# Antibody Fv variants against a clostridial VOC family protein

The target was a VOC family protein from Clostridia: MKMTGLDHITVNVKDLDRSKAFYGDVLGLKEAGSVQMGDHTLTYYELPQGVRLELIDYEAKEEPKDIKETDTGTYRHFCLVAAQLDEVYSTCRNKGVSIRKTPSYVDQLGCRTMLITDPNGVEIEIIQR

The starting Fv, with heavy (H:) and light (L:) chains each numbered sequentially, was: VH: QVQLQESGPGLVKPSETLSLTCTVSGFPVNIFGLHWVRQAPGKGLEWLGVIYQNGRTRYNTPFTSRLTISVDTSKNQFSLKLSSVTAADTAVYYCARSGNFAFDHWGQGTLVTVSS VL: EIVLTQSPDFQSVTPKEKVTITCRASQSVRSRLHWYQQKPDQSPKLLIKHASTLESGIPSRFSGSGSGTDFTLTINSLEAEDAATYYCQQSYSNLRTFGQGTKLEIK

Predicted complex (target, then binder):
């Protein structure tokens, strides 16, 4: 049995327009279409190497759960690689993005990292190799 | 072709339960939001509630103690039960589905009169 | 509860005129605002979804605009068949609400 790639990662959204502004305008990702599924809509954004970010907009909204950083069985975060981490940081700060950790070098990982939060409460790690 | 059609008794006595069924065709009953909306004679539209594919319901606040919406996937139907009716519940009752948040298809409506 | 208030309640109109109907929400509904047309003795029909997106099959003389709390439905060149009652409806809340309606009659 051989997996040949990652097709997509998925985020449920509270407000599709806010998420589109974040992923499209702030992070600069290109929108790659949408699909109507009845009581929810799928919206896709391009990631490198043919991977897609899938935003799911359910009509029935549930209240967010209070998930702690160390809780098991949760979606912890995904990670993006940036060419210039300081430029990402400056853009995020100027546009009011929630920044949990500012850029710093992590010896154990051998790279610089930062952490931000999207409009849905999903953490995104961004690194520079 | 997407169709929704309401059925049920047109006359209900006060204090009894109003019971309606919406039969759907042209789409699976369990992949869209399924709503009930009513309209009293000469009045505006009033949203009553919804059932979604996972069986979750949301009811408009005045109806939370009296309203039940349910689905029967084997019959492609969903239904309304409104208990303890009064003359104020006299209305045309519509079933509708929601796609991309909007009510994109409606039944033709059925008048229910609450009278002794 | 999000209250939607339409204006005007009633308007007598002449064919070929431009007609504007407004809907004001008691709090922001973003762009989750939809418009329906209901002709006498008929079911409502979706005209505009998400404030400004025209539903398939609806004539281009209909348009919608706005976001947040203030929304407008415009009929650019009224036709006699447009005599109907128009409702706005929000889907931002799980508890859907309608405006009280705007009735258009042909003079």
């Amino acid at each position: 049995m051989k997996m040949t790639g990652l097709d997509h990662i998925t985020v449920n959204v509270k407000d599709l327009d806010r998420s589109k502004a974040f992923y499209g305008d702030v992070l600069g990702l290109k929108e790659a279409g949408s699909v109507q599924m009845g009581d929810h809509t799928l919206t896709y954004y391009e990631l490198p190497q043919g991977v897609r970010l899938e935003l799911i907009d359910y009509e029935a909204k549930e209240e967010p759960k209070d998930i702690k950083e160390t809780d098991t069985g949760t979606y912890r975060h995904f990670c993006l690689v940036a060419a210039q981490l300081d430029e990402v940081y400056s853009t995020c700060r100027n546009k009011g993005v929630s920044i949990r950790k500012t850029p710093s070098y992590v010896d154990q990982l051998g790279c610089r990292t930062m952490l931000i939060t999207d409009p849905n409460g999903v953490e995104i790690e961004i690194i520079q190799r | 072709q997407v169709q929704l059609q309401e059925s049920g008794p047109g006359l209900v006595k006060p204090s009894e339960t109003l019971s309606l069924t919406c039969t759907v065709s042209g789409f699976p009953v369990n992949i869209f939001g399924l709503h009930w909306v009513r309209q009293a004679p000469g009045k505006g539209l009033e949203w009553l509630g919804v059932i979604y594919q996972n069986g979750r319901t949301r009811y408009n606040t005045p109806f939370t103690s009296r309203l039940t919406i349910s689905v029967d996937t084997s019959k492609n139907q969903f239904s309304l039960k409104l208990s303890s009716v009064t003359a104020a519940d006299t209305a045309v009752y519509y079933c509708a589905r929601s796609g991309n948040f909007a009510f994109d298809h409606w039944g033709q409506g059925t008048l229910v009169t609450v009278s002794s | 509860e999000i209250v939607l208030t339409q204006s005007p309640d009633f308007q007598s109109v002449t064919p070929k005129e431009k007609v504007t109907i407004t809907c004001r929400a008691s709090q922001s509904v973003r762009s989750r605002l939809h418009w329906y047309q209901q002709k006498p003795d008929q079911s409502p029909k979706l005209l505009i979804k998400h404030a400004s997106t025209l539903e398939s099959g609806i004539p281009s003389r209909f348009s919608g605009s706005g976001s947040g709390t203030d929304f407008t439905l415009t009929i650019n060149s009224l036709e006699a068949e447009d005599a109907a009652t128009y409702y706005c409806q929000q889907s931002y809340s799980n508890l859907r609400t309608f405006g009280q309606g705007t009735k258009l009659e042909i003079k």

All structures and binding outcomes described here were predicted by computation, and none came from an assay.

## Heavy-chain contacts at target E59 and G38

The first mutant, H:S98H, replaced a CDR-H3 serine that hydrogen-bonded to target E59. In simulations of the complex, it was predicted to bind far less favorably than the parent sequence. No reliable binding geometry emerged, possibly because the imidazole ring could not fit where the small hydroxyl had reached the carboxylate.

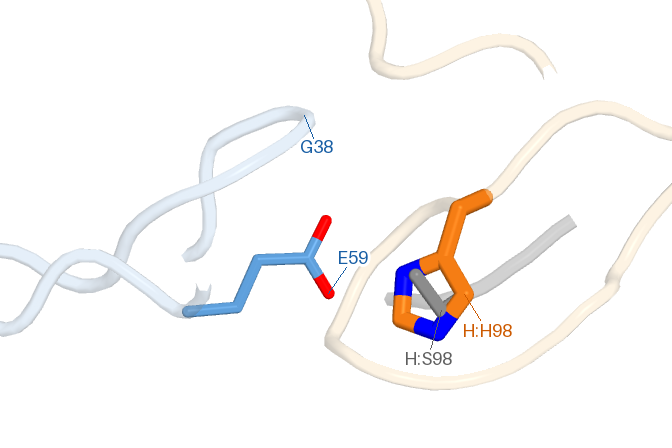
H:S98H is shown with target G38 and E59, with the old side chain gray, the new one orange and target residues blue. These views use one predicted model apiece and draw its polar contacts as dashes; the description keeps to bonds found in a majority of the models.

H:F32E put a carboxylate in place of the CDR-H1 ring that rested against target G38. The computed verdict was strongly detrimental, and the complex could not be modelled with confidence. Glycine leaves its backbone exposed to a flat ring, a contact that glutamate probably could not reproduce.

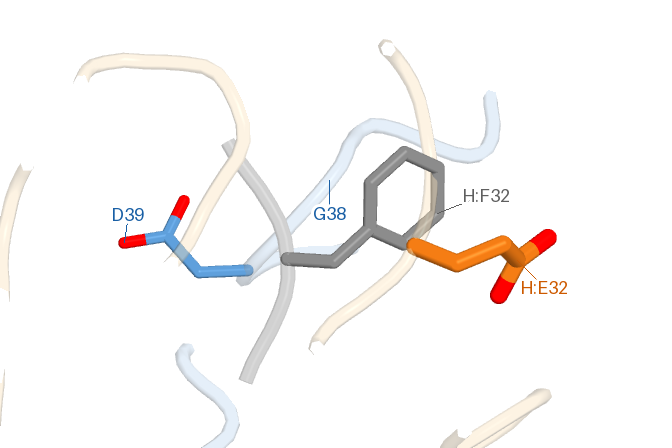
H:F32E is shown with target G38 and D39.

## CDR-L1 beside target D15

L:R30K exchanged an arginine that formed a salt bridge with target D15 while lying near the positive charge of target R18. Predicted affinity was essentially maintained, and the parent sequence was kept. Lysine preserved the bridge without the close approach to target R18, suggesting that easing this repulsion was not enough by itself.

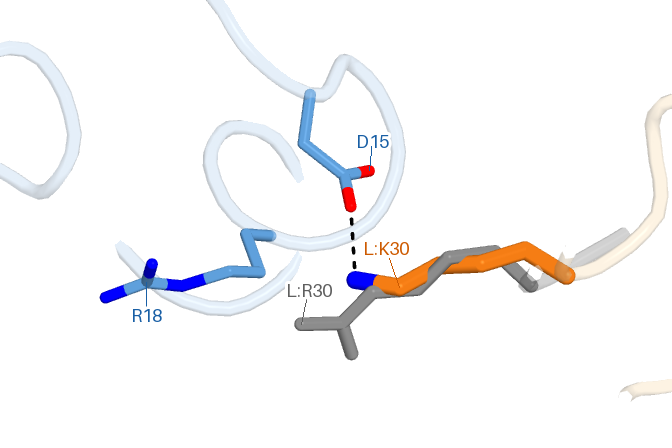
L:R30K appears beside target D15 and R18.

## The heavy chain against the target loops

H:Y52R altered a CDR-H2 tyrosine that lay across target D39, E59 and A60. The mutant was predicted to bind much less favorably than the parent sequence and had no trustworthy placement. Although the neighbors were acidic, a positive charge apparently could not substitute for the fit of the ring.

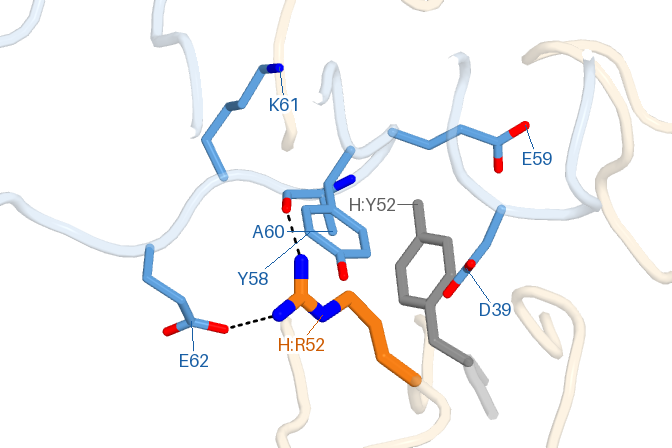
H:Y52R is shown with target D39 and the stretch from Y58 to E62.

H:F32Q replaced the ring over target G38 with a neutral amide. It was predicted to be highly detrimental, and its bound structure remained uncertain. Since glutamine and glutamate fared alike, loss of the aromatic surface was a likelier cause than charge.

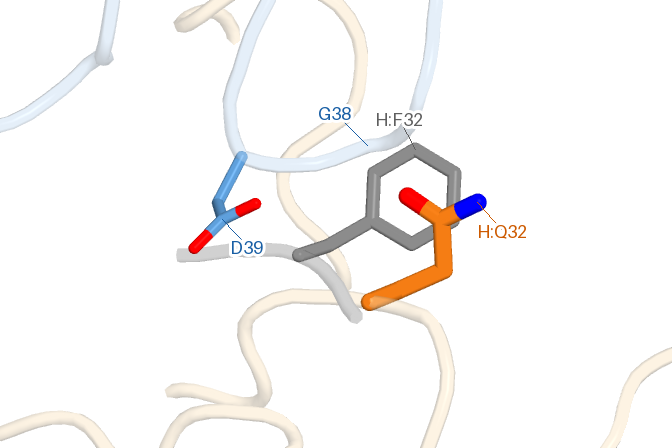
H:F32Q appears beside target G38 and D39.

H:S98F exchanged the hydroxyl bonded to target E59 for a phenyl ring. Computed affinity fell steeply, and no dependable complex was obtained. Both histidine and phenylalanine are much larger than serine, which pointed to a tight space suited to a small hydrogen-bond donor.

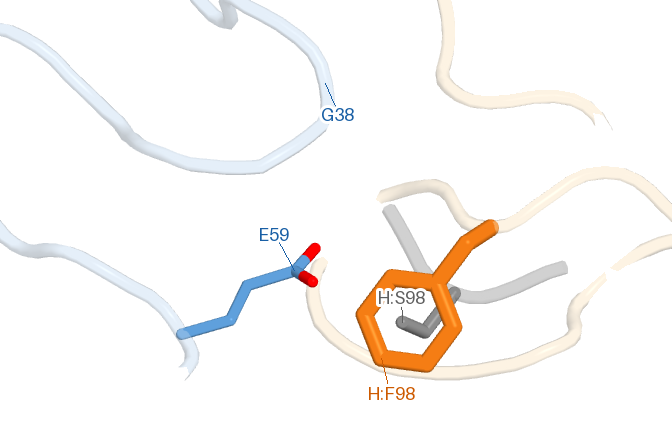
H:S98F is shown with target G38 and E59.

## CDR-L1 and CDR-H1 near target aspartates

L:R30S removed the arginine that paired with target D15 close to target R18. In the simulated complex, this mutant was predicted to bind more favorably, and it became the parent sequence. Serine hydrogen-bonded to both target D15 and D17. L:Y92 also gained packing and a hydrogen bond with target D15, and H:R58 bonded to the backbone of target K61. The small, neutral side chain probably allowed a polar network worth more than the salt bridge.

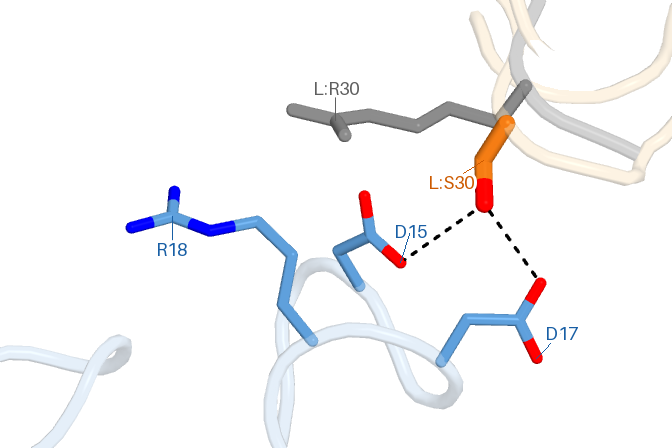
L:R30S appears with target D15, D17 and R18.

H:I31E changed a CDR-H1 residue whose backbone hydrogen-bonded to the backbone of target D39. The prediction rated it inconsequential, and it was not carried forward. The bond survived, as might be expected of a main-chain contact, although H:Y52 lost its packing against target D39.

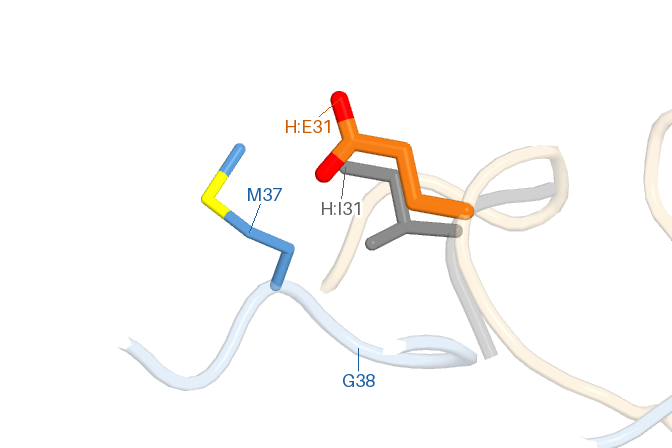
H:I31E is shown with target M37 and G38.

## The target segment from D57 to E62

H:F101Q replaced a CDR-H3 phenylalanine that covered target D57, Y58 and E59 and bonded to E59 through its backbone. Predicted affinity decreased. Glutamine kept the backbone bond and packing at target E59 and added a hydrogen bond to target D57, but H:N100 lost its own backbone bond to target E59. The new polar contact seemingly did not repay that loss and the reduced packing.

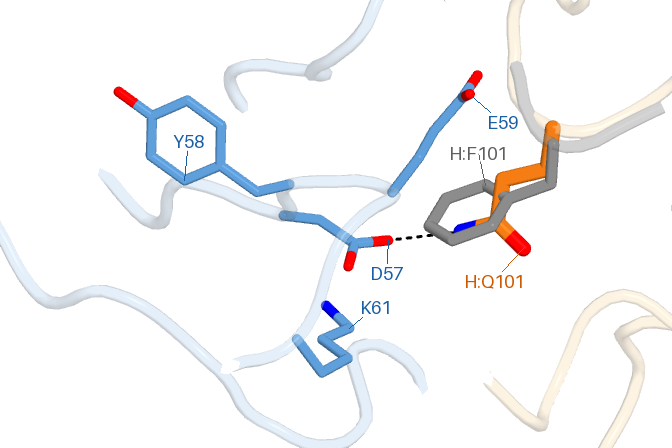
H:F101Q appears with target D57, Y58, E59 and K61.

H:Y52N shortened the side chain spanning target D39, E59 and A60. Simulations predicted that the mutant would bind less favorably than the parent sequence. Asparagine reached only target A60, suggesting that the breadth of the tyrosine mattered.

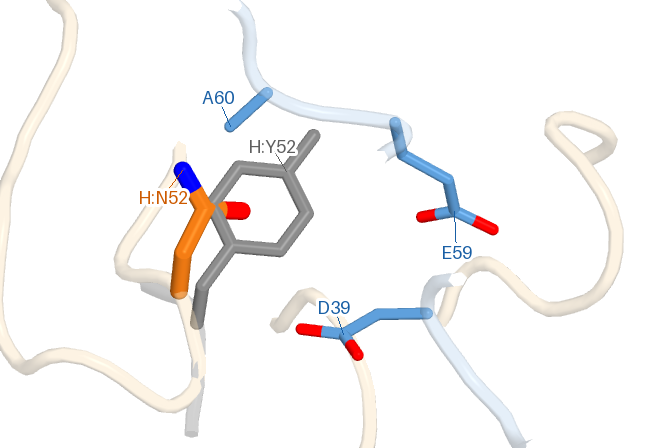
H:Y52N is shown with target D39, E59 and A60.

H:R58Y replaced a CDR-H2 arginine that made a salt bridge with target E62 and a hydrogen bond to the backbone of target K61. The computed verdict was beneficial, and the mutation joined L:R30S in the parent sequence. Tyrosine lay against target A60 and hydrogen-bonded to target E62. Elsewhere, H:Y52 gained a hydrogen bond to target E59 and L:N94 met target A60, while L:Y92 lost its bond to target D15. The ring probably added useful packing at little cost, since H:R56 also supplied a counter-charge for target E62.

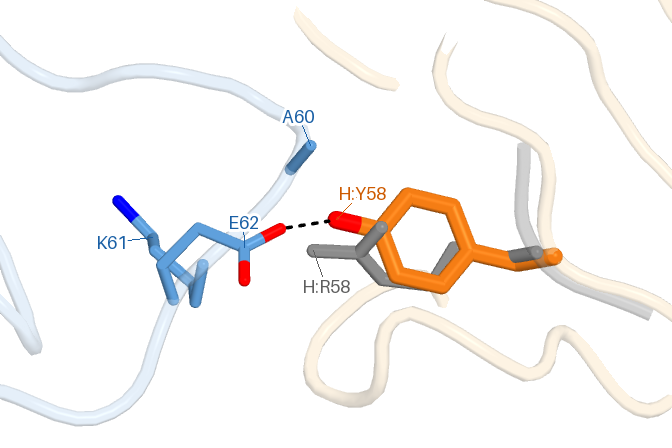
H:R58Y appears with target A60, K61 and E62.

L:R32K exchanged the CDR-L1 arginine that formed a salt bridge with target D57. Modelled affinity increased, and this mutation also entered the parent sequence. Lysine kept the bridge, L:Y92 regained its hydrogen bond to target D15, and H:Q53 lost one to target D39. The slimmer cation may have fitted better, but these contacts did not clearly explain the gain.

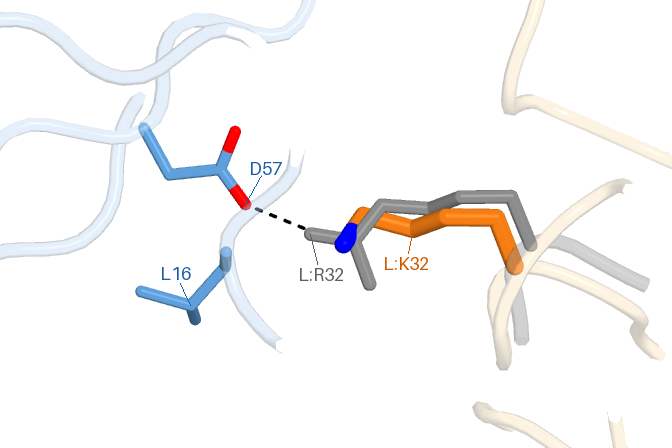
L:R32K is shown with target L16 and D57.

## Around target D39 and D15

H:I31E was then made in the updated parent sequence, where the isoleucine still shared a backbone hydrogen bond with target D39. The mutant was predicted to bind about as favorably, and isoleucine was retained. The bond again persisted, supporting the view that this position contributed mainly through its backbone.

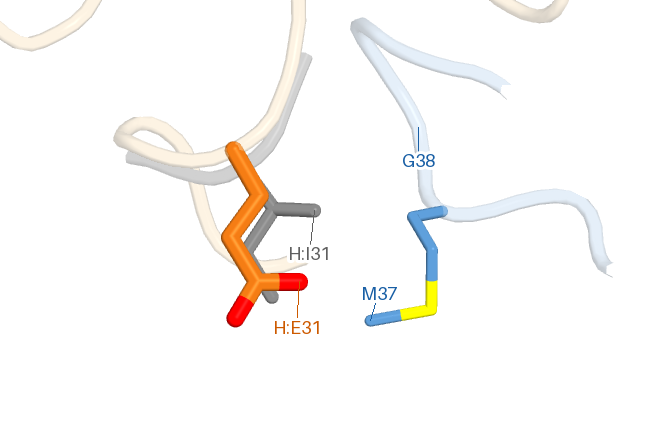
H:I31E appears beside target M37 and G38.

H:Y52R was also repeated, now removing a tyrosine that hydrogen-bonded to target E59 as well as contacting target D39, E59 and A60. It was predicted to be detrimental. Arginine formed a salt bridge with target D39 and still touched target A60, and H:Q53 gained packing against target D39. However, H:N100 lost its hydrogen bond to target T41, and L:R96 traded its salt bridge with target E59 for a bond to that residue's backbone. The new ion pair apparently could not offset the disturbance around target E59.

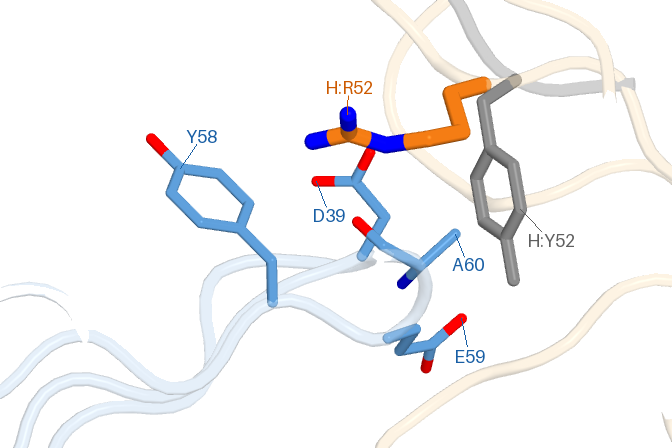
H:Y52R is shown with target D39, Y58, E59 and A60.

L:S30R restored arginine in place of the serine bonded to target D15 and D17. Predicted affinity dropped sharply. Arginine recovered the salt bridge and pressed against target D15 and the like-charged R18, while the bond to target D17 disappeared and L:Y92 lost its bond to target D15. Disruption of this network, perhaps compounded by repulsion, was the likely cause.

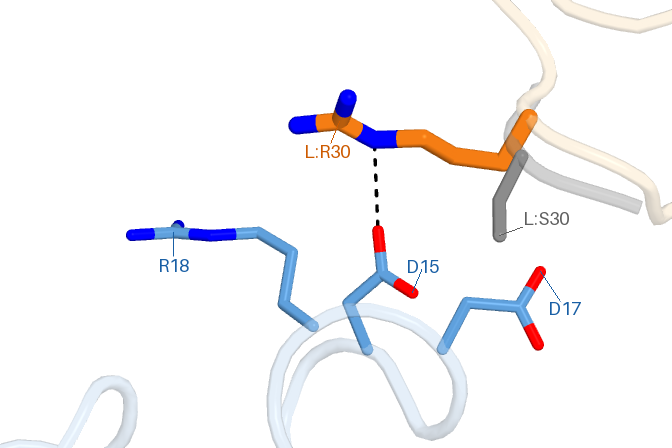
L:S30R appears with target D15, D17 and R18.

## The interface as a whole

The highest-ranked variant combined H:R58Y, L:R30S and L:R32K, and was predicted to bind far more favorably than the starting Fv, with a confidently modelled interface: VH: QVQLQESGPGLVKPSETLSLTCTVSGFPVNIFGLHWVRQAPGKGLEWLGVIYQNGRTYYNTPFTSRLTISVDTSKNQFSLKLSSVTAADTAVYYCARSGNFAFDHWGQGTLVTVSS VL: EIVLTQSPDFQSVTPKEKVTITCRASQSVSSKLHWYQQKPDQSPKLLIKHASTLESGIPSRFSGSGSGTDFTLTINSLEAEDAATYYCQQSYSNLRTFGQGTKLEIK

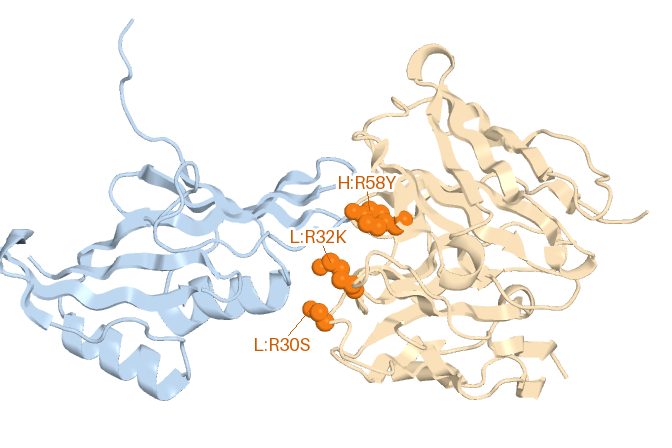
The whole final complex is shown with the target pale blue, the binder pale orange and the side chains changed from the start as orange spheres.

The predictions favored aromatic surfaces against this target despite its many acidic residues: H:F32 over target G38, H:Y52 across target D39, E59 and A60, H:Y58 against target A60, and H:F101 along target D57 to E59. Target E59 was the polar hub, engaged by the small H:S98, the H:Y52 side chain, the backbones of H:N100 and H:F101, and the charge of L:R96.

Positive charge was favored selectively. Lysine was preferred to arginine at L:32, opposite target D57, and H:R56 paired with target E62, though neither it nor L:R96 was varied. At L:30, a small, neutral hydrogen-bond donor best suited target D15 and D17, while H:31 accepted either isoleucine or glutamate. The predictions argued against bulk at H:98, a long cation at L:30, and trading the rings at H:32, H:52 or H:101 for flexible polar or charged side chains, even when these offered a new hydrogen bond or salt bridge.